# Reading a nanobody interface, mutation by mutation

The surface this nanobody covers is mostly β-strand, with a loop alongside, and it mixes aromatic, aliphatic and charged side chains. It belongs to a protein annotated as nicotinic acid mononucleotide adenyltransferase, from the Bacteroidota/Chlorobiota group. All structures and binding outcomes here are computed, not measured.

Target sequence: MIKSIVKFLLILFSGVIYSQSFTGNYFVGEQKVTITIEDNFYYIIYEDGNIKRLLQYEENTPENDQIWLEWQKVKQTTRQTGTLVFKQDYTGGIYTDYRTGQEFIIKKRD

Starting nanobody: DVQLVESGGGLVQPGGSLRLSCAASESIVSRYPMAWYRQGPGEQRELVAVITRLDDIYYADSVKGRFTISRDNAKNMVYLLMSNLRPEDTAVYYCNRIRRDPWGQGTQVTVSS

The two are predicted to dock like this:
Amino acid sequence: MIKSIVKFLLILFSGVIYSQSFTGNYFVGEQKVTITIEDNFYYIIYEDGNIKRLLQYEENTPENDQIWLEWQKVKQTTRQTGTLVFKQDYTGGIYTDYRTGQEFIIKKRD
Amino acid sequence: DVQLVESGGGLVQPGGSLRLSCAASESIVSRYPMAWYRQGPGEQRELVAVITRLDDIYYADSVKGRFTISRDNAKNMVYLLMSNLRPEDTAVYYCNRIRRDPWGQGTQVTVSS
């Protein structure tokens, strides 16, 4: 299989290098979650079926931890509900749940 | 280069009040969710309060109704007004962008008779 030099270069120059590794399956604590992309928006899907939108910080760089803000529509209002701080390679991180104040270790699975 | 300086701690009797301040070296208070954490002797840091960019506010159950987080975007400041303080509130208090380096030195709050 040819590893596309263009694909590798586009990933490096477009800032998309971790979007492919970012989506996928994780543990947040002991809970299995899936991070996916639909219509150019990122979502996190929890085991209970709860789905929240993820927005990346604009100031993130490939050399730093990758910060994503978790958002949910509550009634007719959108609220920020948590912060995911990933390692730059998306192998793991820490999720902070604002409502409970609890922190959970994020681990990549599969 | 972000720097965070906490201040306003001190010794206070139970039932007393203190106002903590967090000065940020850059224009980050309006751009990031900001939080107060505390760490008691031999304990892990725990989240106390959060204020988001949209002014969503969250408190730990142990401080609800007694503590108030606020911010002043023009001054790049975050505040924690603590009232009806208890000995269990004794800790070093830190402000942070939610588990991100750098951390400040913190400010000591001691509640003792």

Numbering runs sequentially along each chain, with no antibody scheme. Mutations are always in the binder, and each candidate is built from and compared with the current lead, initially the starting nanobody.

## The CDR loops and the target's strands

Do L54R in CDR2 and R100L in CDR3 reduce affinity for the target?

Prediction: no, it stays about the same. The new arginine rests against target W71 as the leucine did, plausibly through its aliphatic stem. Binder L100 keeps the contact with target I67 and adds V85, but the pair brings no net benefit and is dropped.

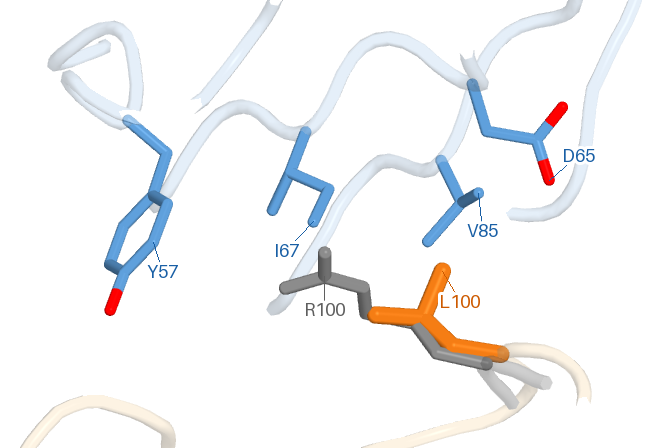
R100L near target I67 and V85, with the old side chain gray, the new one orange and target residues blue. Here and below, any dashes link polar atoms that lie close in one sampled model; the description keeps to bonds found in a majority of the models.

True or false: P33E in CDR1 with D56Q in CDR2 makes a weaker binder.

Prediction: false, it becomes stronger. Binder P33 lay against target Y57 and L69; the glutamate keeps L69 and hydrogen bonds to Q80. Binder Q56 gives up the aspartate's salt bridge to target R79, but stays against that residue and bonds to the backbone of T78 as well as Q80. The added hydrogen bonds may explain the gain, though neither mutation can claim it alone. Both enter the lead.

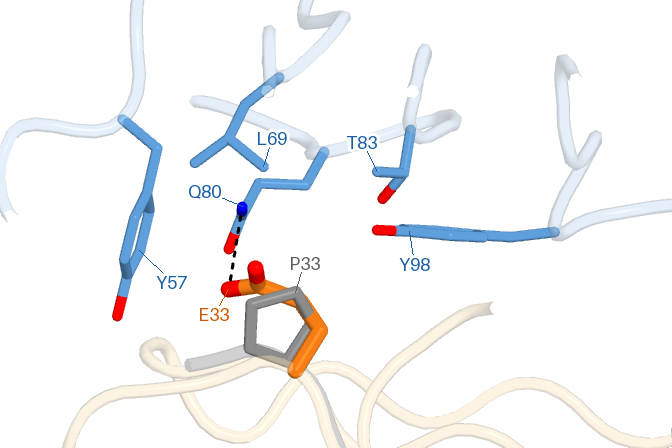
P33E with target Y57, L69 and Q80.

Suppose we swap in Y32H in CDR1 and Y58Q in CDR2. Is that an upgrade?

Prediction: no, a large downgrade. Histidine only grazes target Y57, which binder Y32 leaned on. Binder Q58 retains the tyrosine's contacts with target R79 and Y98, but loses the Q80 backbone bond and the contact with target R99. Losing broad tyrosine surfaces probably hurts, although the blame cannot be divided.

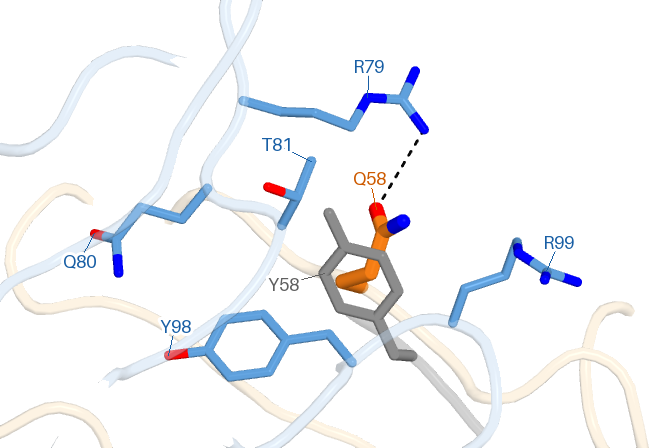
Y58Q with target R79, Q80, Y98 and R99.

Is I98L, in CDR3, an upgrade over the current lead?

Prediction: no, a steep downgrade. Isoleucine touches target T83, T96 and Y98, while leucine reaches only T83. The two are equally large and similarly hydrophobic, which suggests that the position of the branch matters.

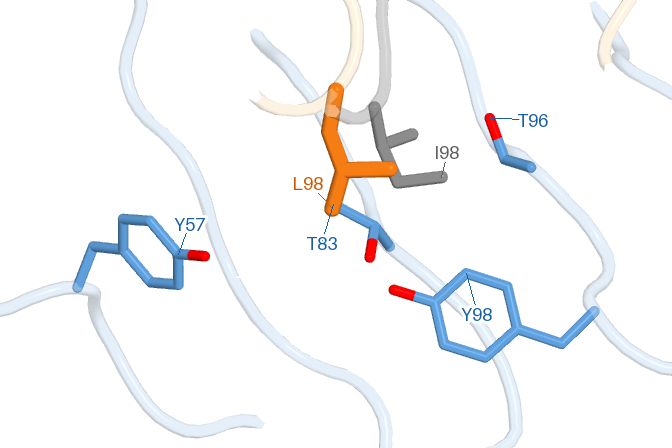
I98L with target T83, T96 and Y98.

## CDR2 and the target's Y98 loop

How does V50N, in CDR2, change engagement with the target?

Prediction: it weakens it greatly. The valine sits against the ring of target Y98. With asparagine, no reliable binding geometry emerges, perhaps because a polar amide suits this nonpolar contact poorly.

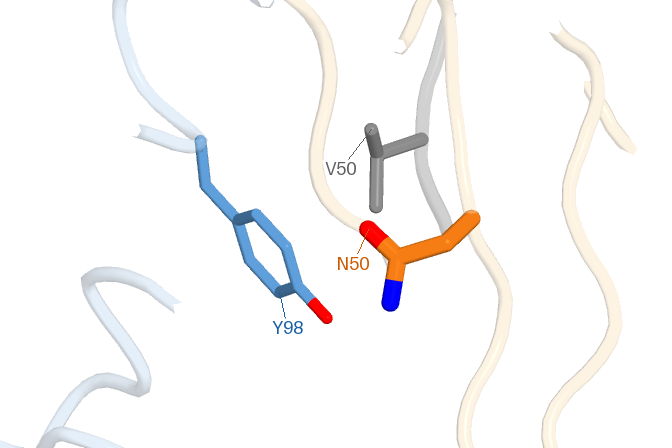
V50N beside target Y98.

Compare the CDR2 variant Y59D with the current lead: which binds more tightly?

Prediction: the Y59D variant. The tyrosine only brushes target R99, and the aspartate is similarly peripheral to target Y98 and R99. The gain seems indirect: in the binder's framework, D61 now meets target T100 and forms a backbone-to-backbone hydrogen bond with it, while K64 bonds to the backbone of target R99. Although CDR3 loses some packing, Y59D joins the lead.

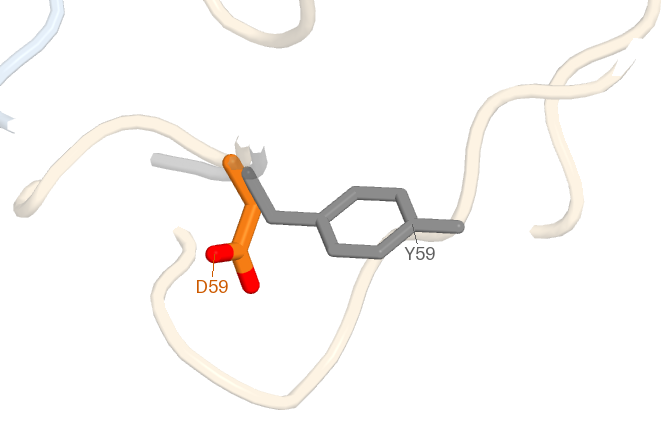
Y59D, with no target residue close enough to be drawn.

Does V50Y, in CDR2, reduce affinity?

Prediction: yes, severely. Tyrosine might in principle stack with target Y98, where the valine rests, but the complex can no longer be modelled with confidence. A large ring probably does not fit the space.

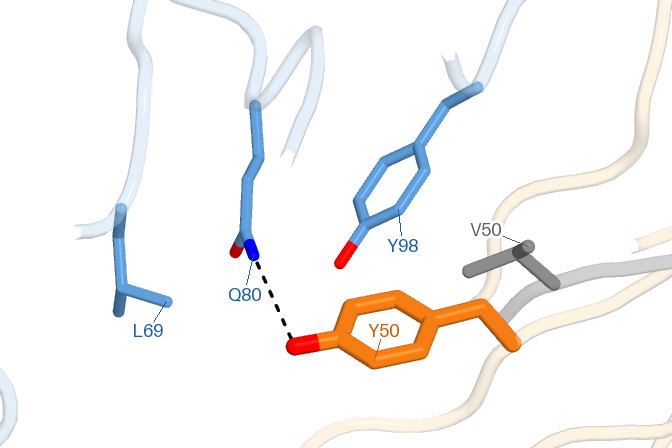
V50Y with target L69, Q80 and Y98.

## Around target Y57, Q80 and E103

True or false: E33T in CDR1 with I57F in CDR2 makes a weaker binder.

Prediction: true, much weaker. In the current lead, binder E33 hydrogen bonds to target Y57 and Q80 and touches L69; the shorter threonine only skims target Q80 and Y98. Binder I57 was marginally near target R79, and phenylalanine finds no lasting partner. The bonds from binder D61 and K64 also vanish. Lost reach at position 33 is a plausible cause, but it is not isolated.

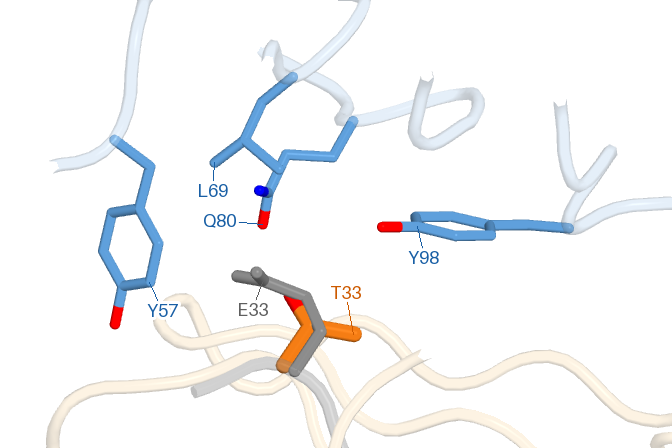
E33T with target Y57, L69, Q80 and Y98.

Suppose we put R99P into CDR3. Would binding benefit?

Prediction: no, it suffers badly. The arginine lies against target I94 and forms a salt bridge with E103, whereas proline makes only a glancing contact with target V85. It lacks both length and charge, and may also distort the loop.

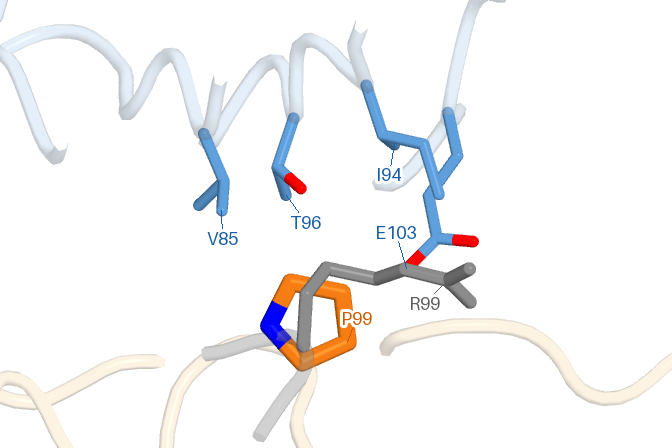
R99P with target V85, I94 and E103.

Are R53S and Y58F, both in CDR2, an upgrade over the current lead?

Prediction: no, a downgrade. Serine gives up the arginine's contact with target Y57 and just brushes Q80. Phenylalanine keeps a ring against target R79 and Y98, but without the hydroxyl, the hydrogen bonds to R79 and the Q80 backbone are gone. Either mutation could contribute.

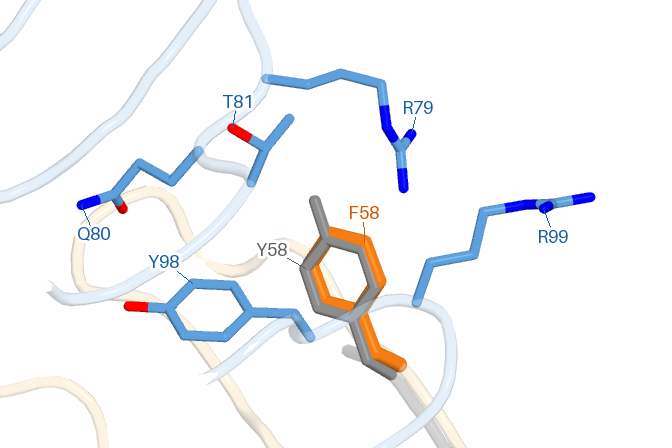
Y58F with target R79, Q80 and Y98.

How does E33D, in CDR1, change engagement?

Prediction: it weakens it. Aspartate keeps the bond to target Q80 and engages target Y98, but loses Y57 and L69. Since the charge is unchanged, the glutamate's extra methylene appears to matter.

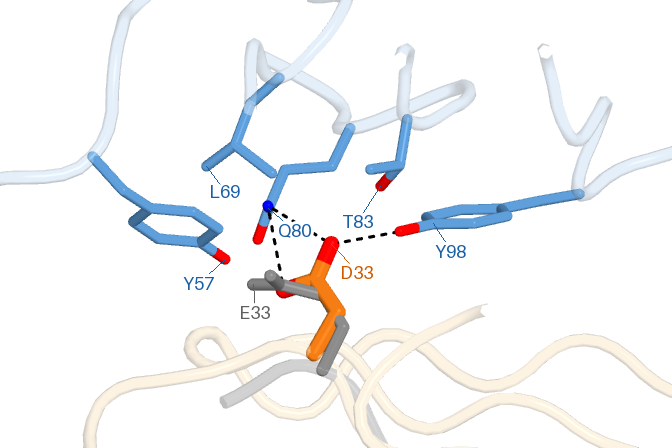
E33D with target Y57, L69, Q80 and Y98.

Which binds more tightly, the CDR2 variant R53I or the current lead?

Prediction: neither, they look equivalent, so the lead stays. Isoleucine leaves target Y57 and only grazes Q80, while a new salt bridge from binder R97 to target E59 may compensate. Arginine seems dispensable here, which points tentatively to Y58F as the costlier partner of R53S.

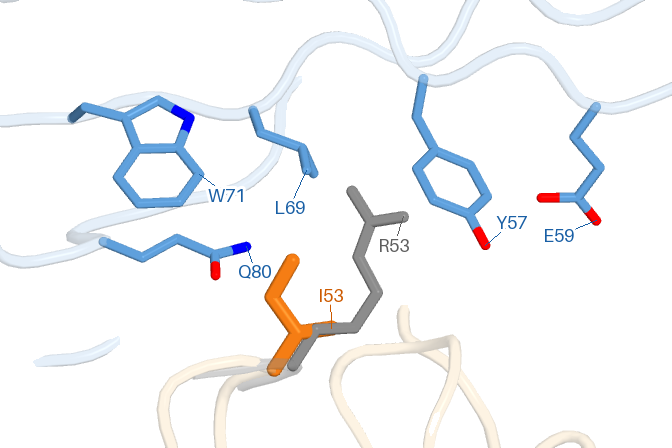
R53I with target Y57, E59 and Q80.

Does Y32F, in CDR1, reduce affinity?

Prediction: no, it is essentially unchanged. Phenylalanine meets target Y57 just as tyrosine does, so the hydroxyl seems to add little at this stage. The lead keeps its tyrosine.

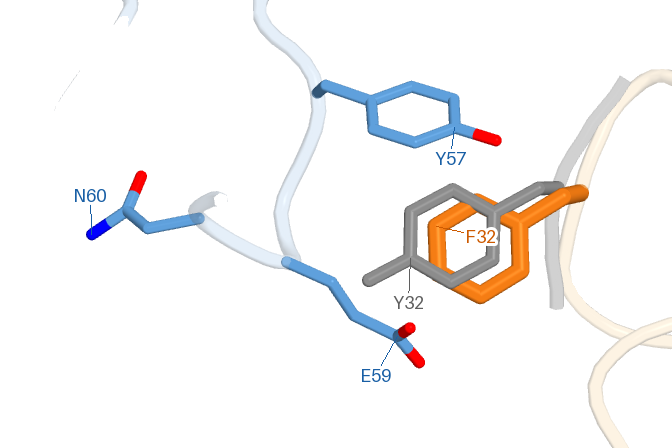
Y32F with target Y57, E59 and N60.

True or false: E33P in CDR1 with Q56S in CDR2 makes a weaker binder.

Prediction: true, far weaker, and the modelled complex becomes unreliable. Proline cannot supply the glutamate's hydrogen bonds to target Y57 and Q80, and serine may be too short to reach the target's T78 and Q80 backbone as glutamine does. The starting design accommodated P33, so proline alone is not an obvious explanation.

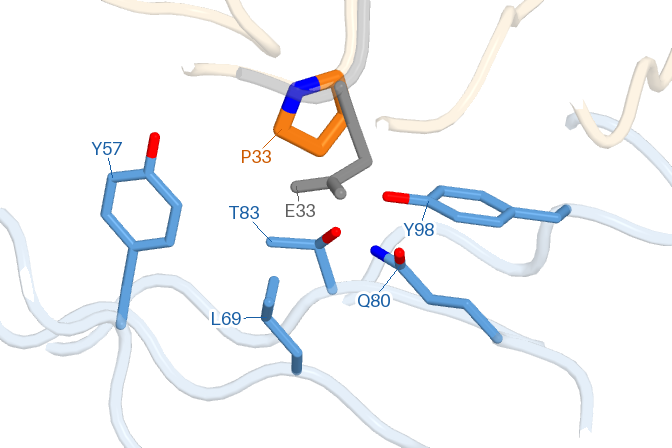
E33P with target Y57, L69 and Q80.

Suppose we try I98L in CDR3 again, now alongside D59 in the binder. Is that an upgrade?

Prediction: no, again a large downgrade. Leucine keeps the isoleucine's contact with target T83 and even adds target Y98, so local contacts do not explain the result. Binder E33 loses target Y57 and L69, hinting that the altered shape unsettles its surroundings.

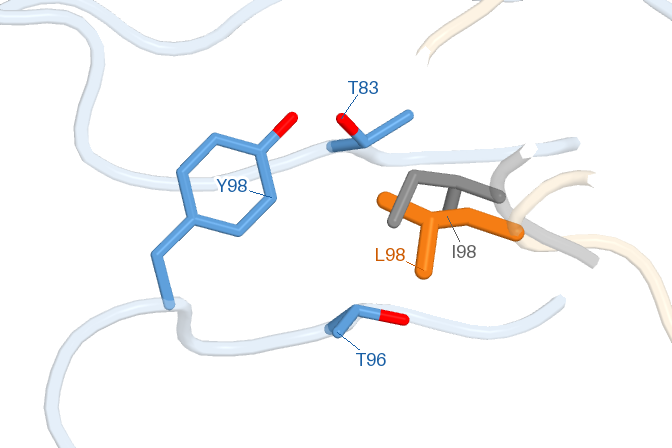
I98L with target T83, T96 and Y98.

Is R99K, in CDR3, an upgrade over the current lead?

Prediction: no, a big step down. Lysine preserves the salt bridge to target E103 but loses the contact with I94. Charge alone appears insufficient; arginine's longer side chain and flat guanidinium may cover this patch better.

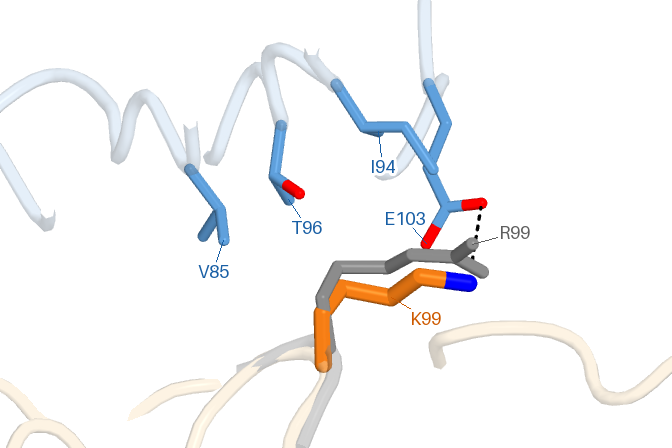
R99K with target V85, I94 and E103.

## CDR2 and CDR1 at the interface

How does V50M, in CDR2, change engagement?

Prediction: it weakens it sharply. Methionine still touches target Y98, but binder E33 loses its side-chain bonds to target Y57 and Q80 and its contact with L69. Together with asparagine and tyrosine, this suggests that the site needs something compact as well as nonpolar.

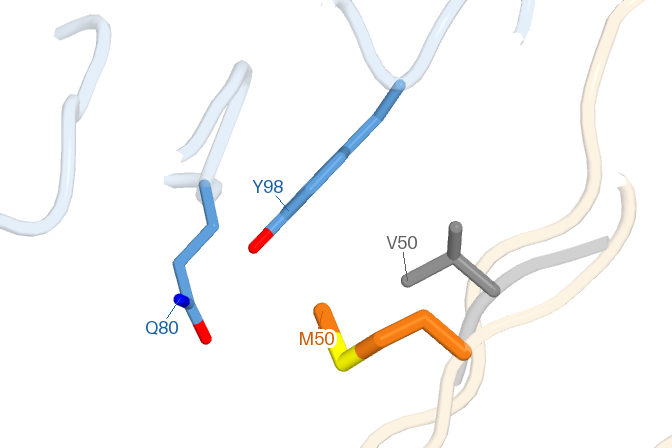
V50M with target Q80 and Y98.

Compare the CDR2 variant D59E with the current lead: which binds more tightly?

Prediction: the current lead. Like aspartate, glutamate hardly meets the target, yet binder D61 and K64 lose their hold on target T100 and R99. The short aspartate may help position this stretch of framework in a way that neither glutamate nor tyrosine does.

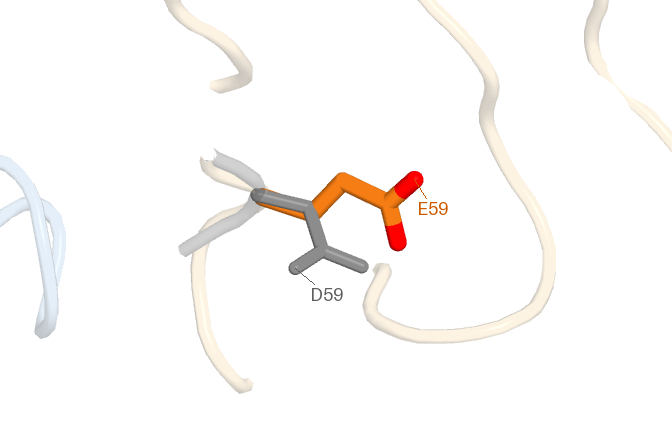
D59E, with no target residue near enough to appear.

Does R31G, in CDR1, reduce affinity?

Prediction: no, it raises it. The arginine's salt bridge to target E59 disappears, and glycine makes no persistent contact. Binder E33 trades its bonds with target Y57 for closer packing against Q80, and binder R99 gains target V85. Glycine may let the loop settle differently, though the contacts do not establish why this helps. R31G is kept.

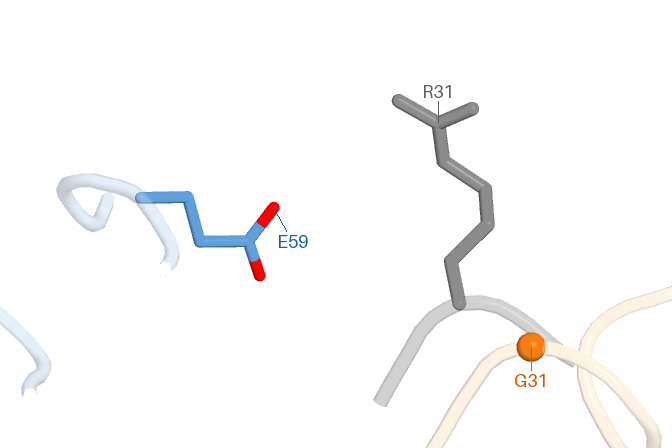
R31G beside target E59.

## What this target wants

The best design carries R31G, P33E, D56Q and Y59D, and is predicted to bind far better than the start, with a confidently modelled interface.

Final nanobody: DVQLVESGGGLVQPGGSLRLSCAASESIVSGYEMAWYRQGPGEQRELVAVITRLDQIYDADSVKGRFTISRDNAKNMVYLLMSNLRPEDTAVYYCNRIRRDPWGQGTQVTVSS

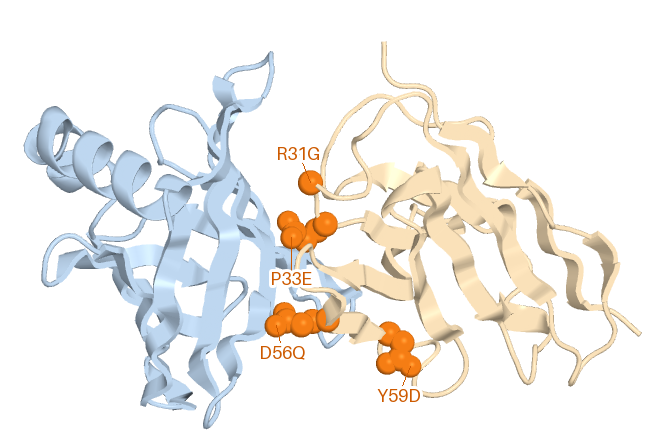
The final complex, with the target pale blue, the binder pale orange and side chains that differ from the start as orange spheres.

The predictions favor a close fit around target Y98: a compact, nonpolar valine at binder position 50, and a β-branched isoleucine at 98 that also meets target T83. Along the target's T78–Q80 strand, they favor polar groups with reach, namely binder E33, Q56 and Y58, though the evidence for the last two comes from paired mutations. Binder position 99 does best with arginine, which covers target V85 and I94 while pairing with E103.

At the edges, the models prefer glycine at binder position 31 and aspartate at 59, the latter apparently helping binder D61 and K64 grip the target's loop. Binder positions 32, 53, 54 and 100 tolerate the particular swaps Y32F, R53I and L54R with R100L. That tolerance predates R31G, however: in the final model, binder Y32, R53 and R100 engage the target's acidic E58–E59 patch. Like charges also remain close, with binder E33 near target E58 and binder D101 near target E63.

The predictions argue against bulk or polarity at binder position 50, shortening E33, and trusting a substitution because it looks conservative. I98L, R99K, E33D and D59E all preserve the general chemistry, and all are predicted to weaken binding.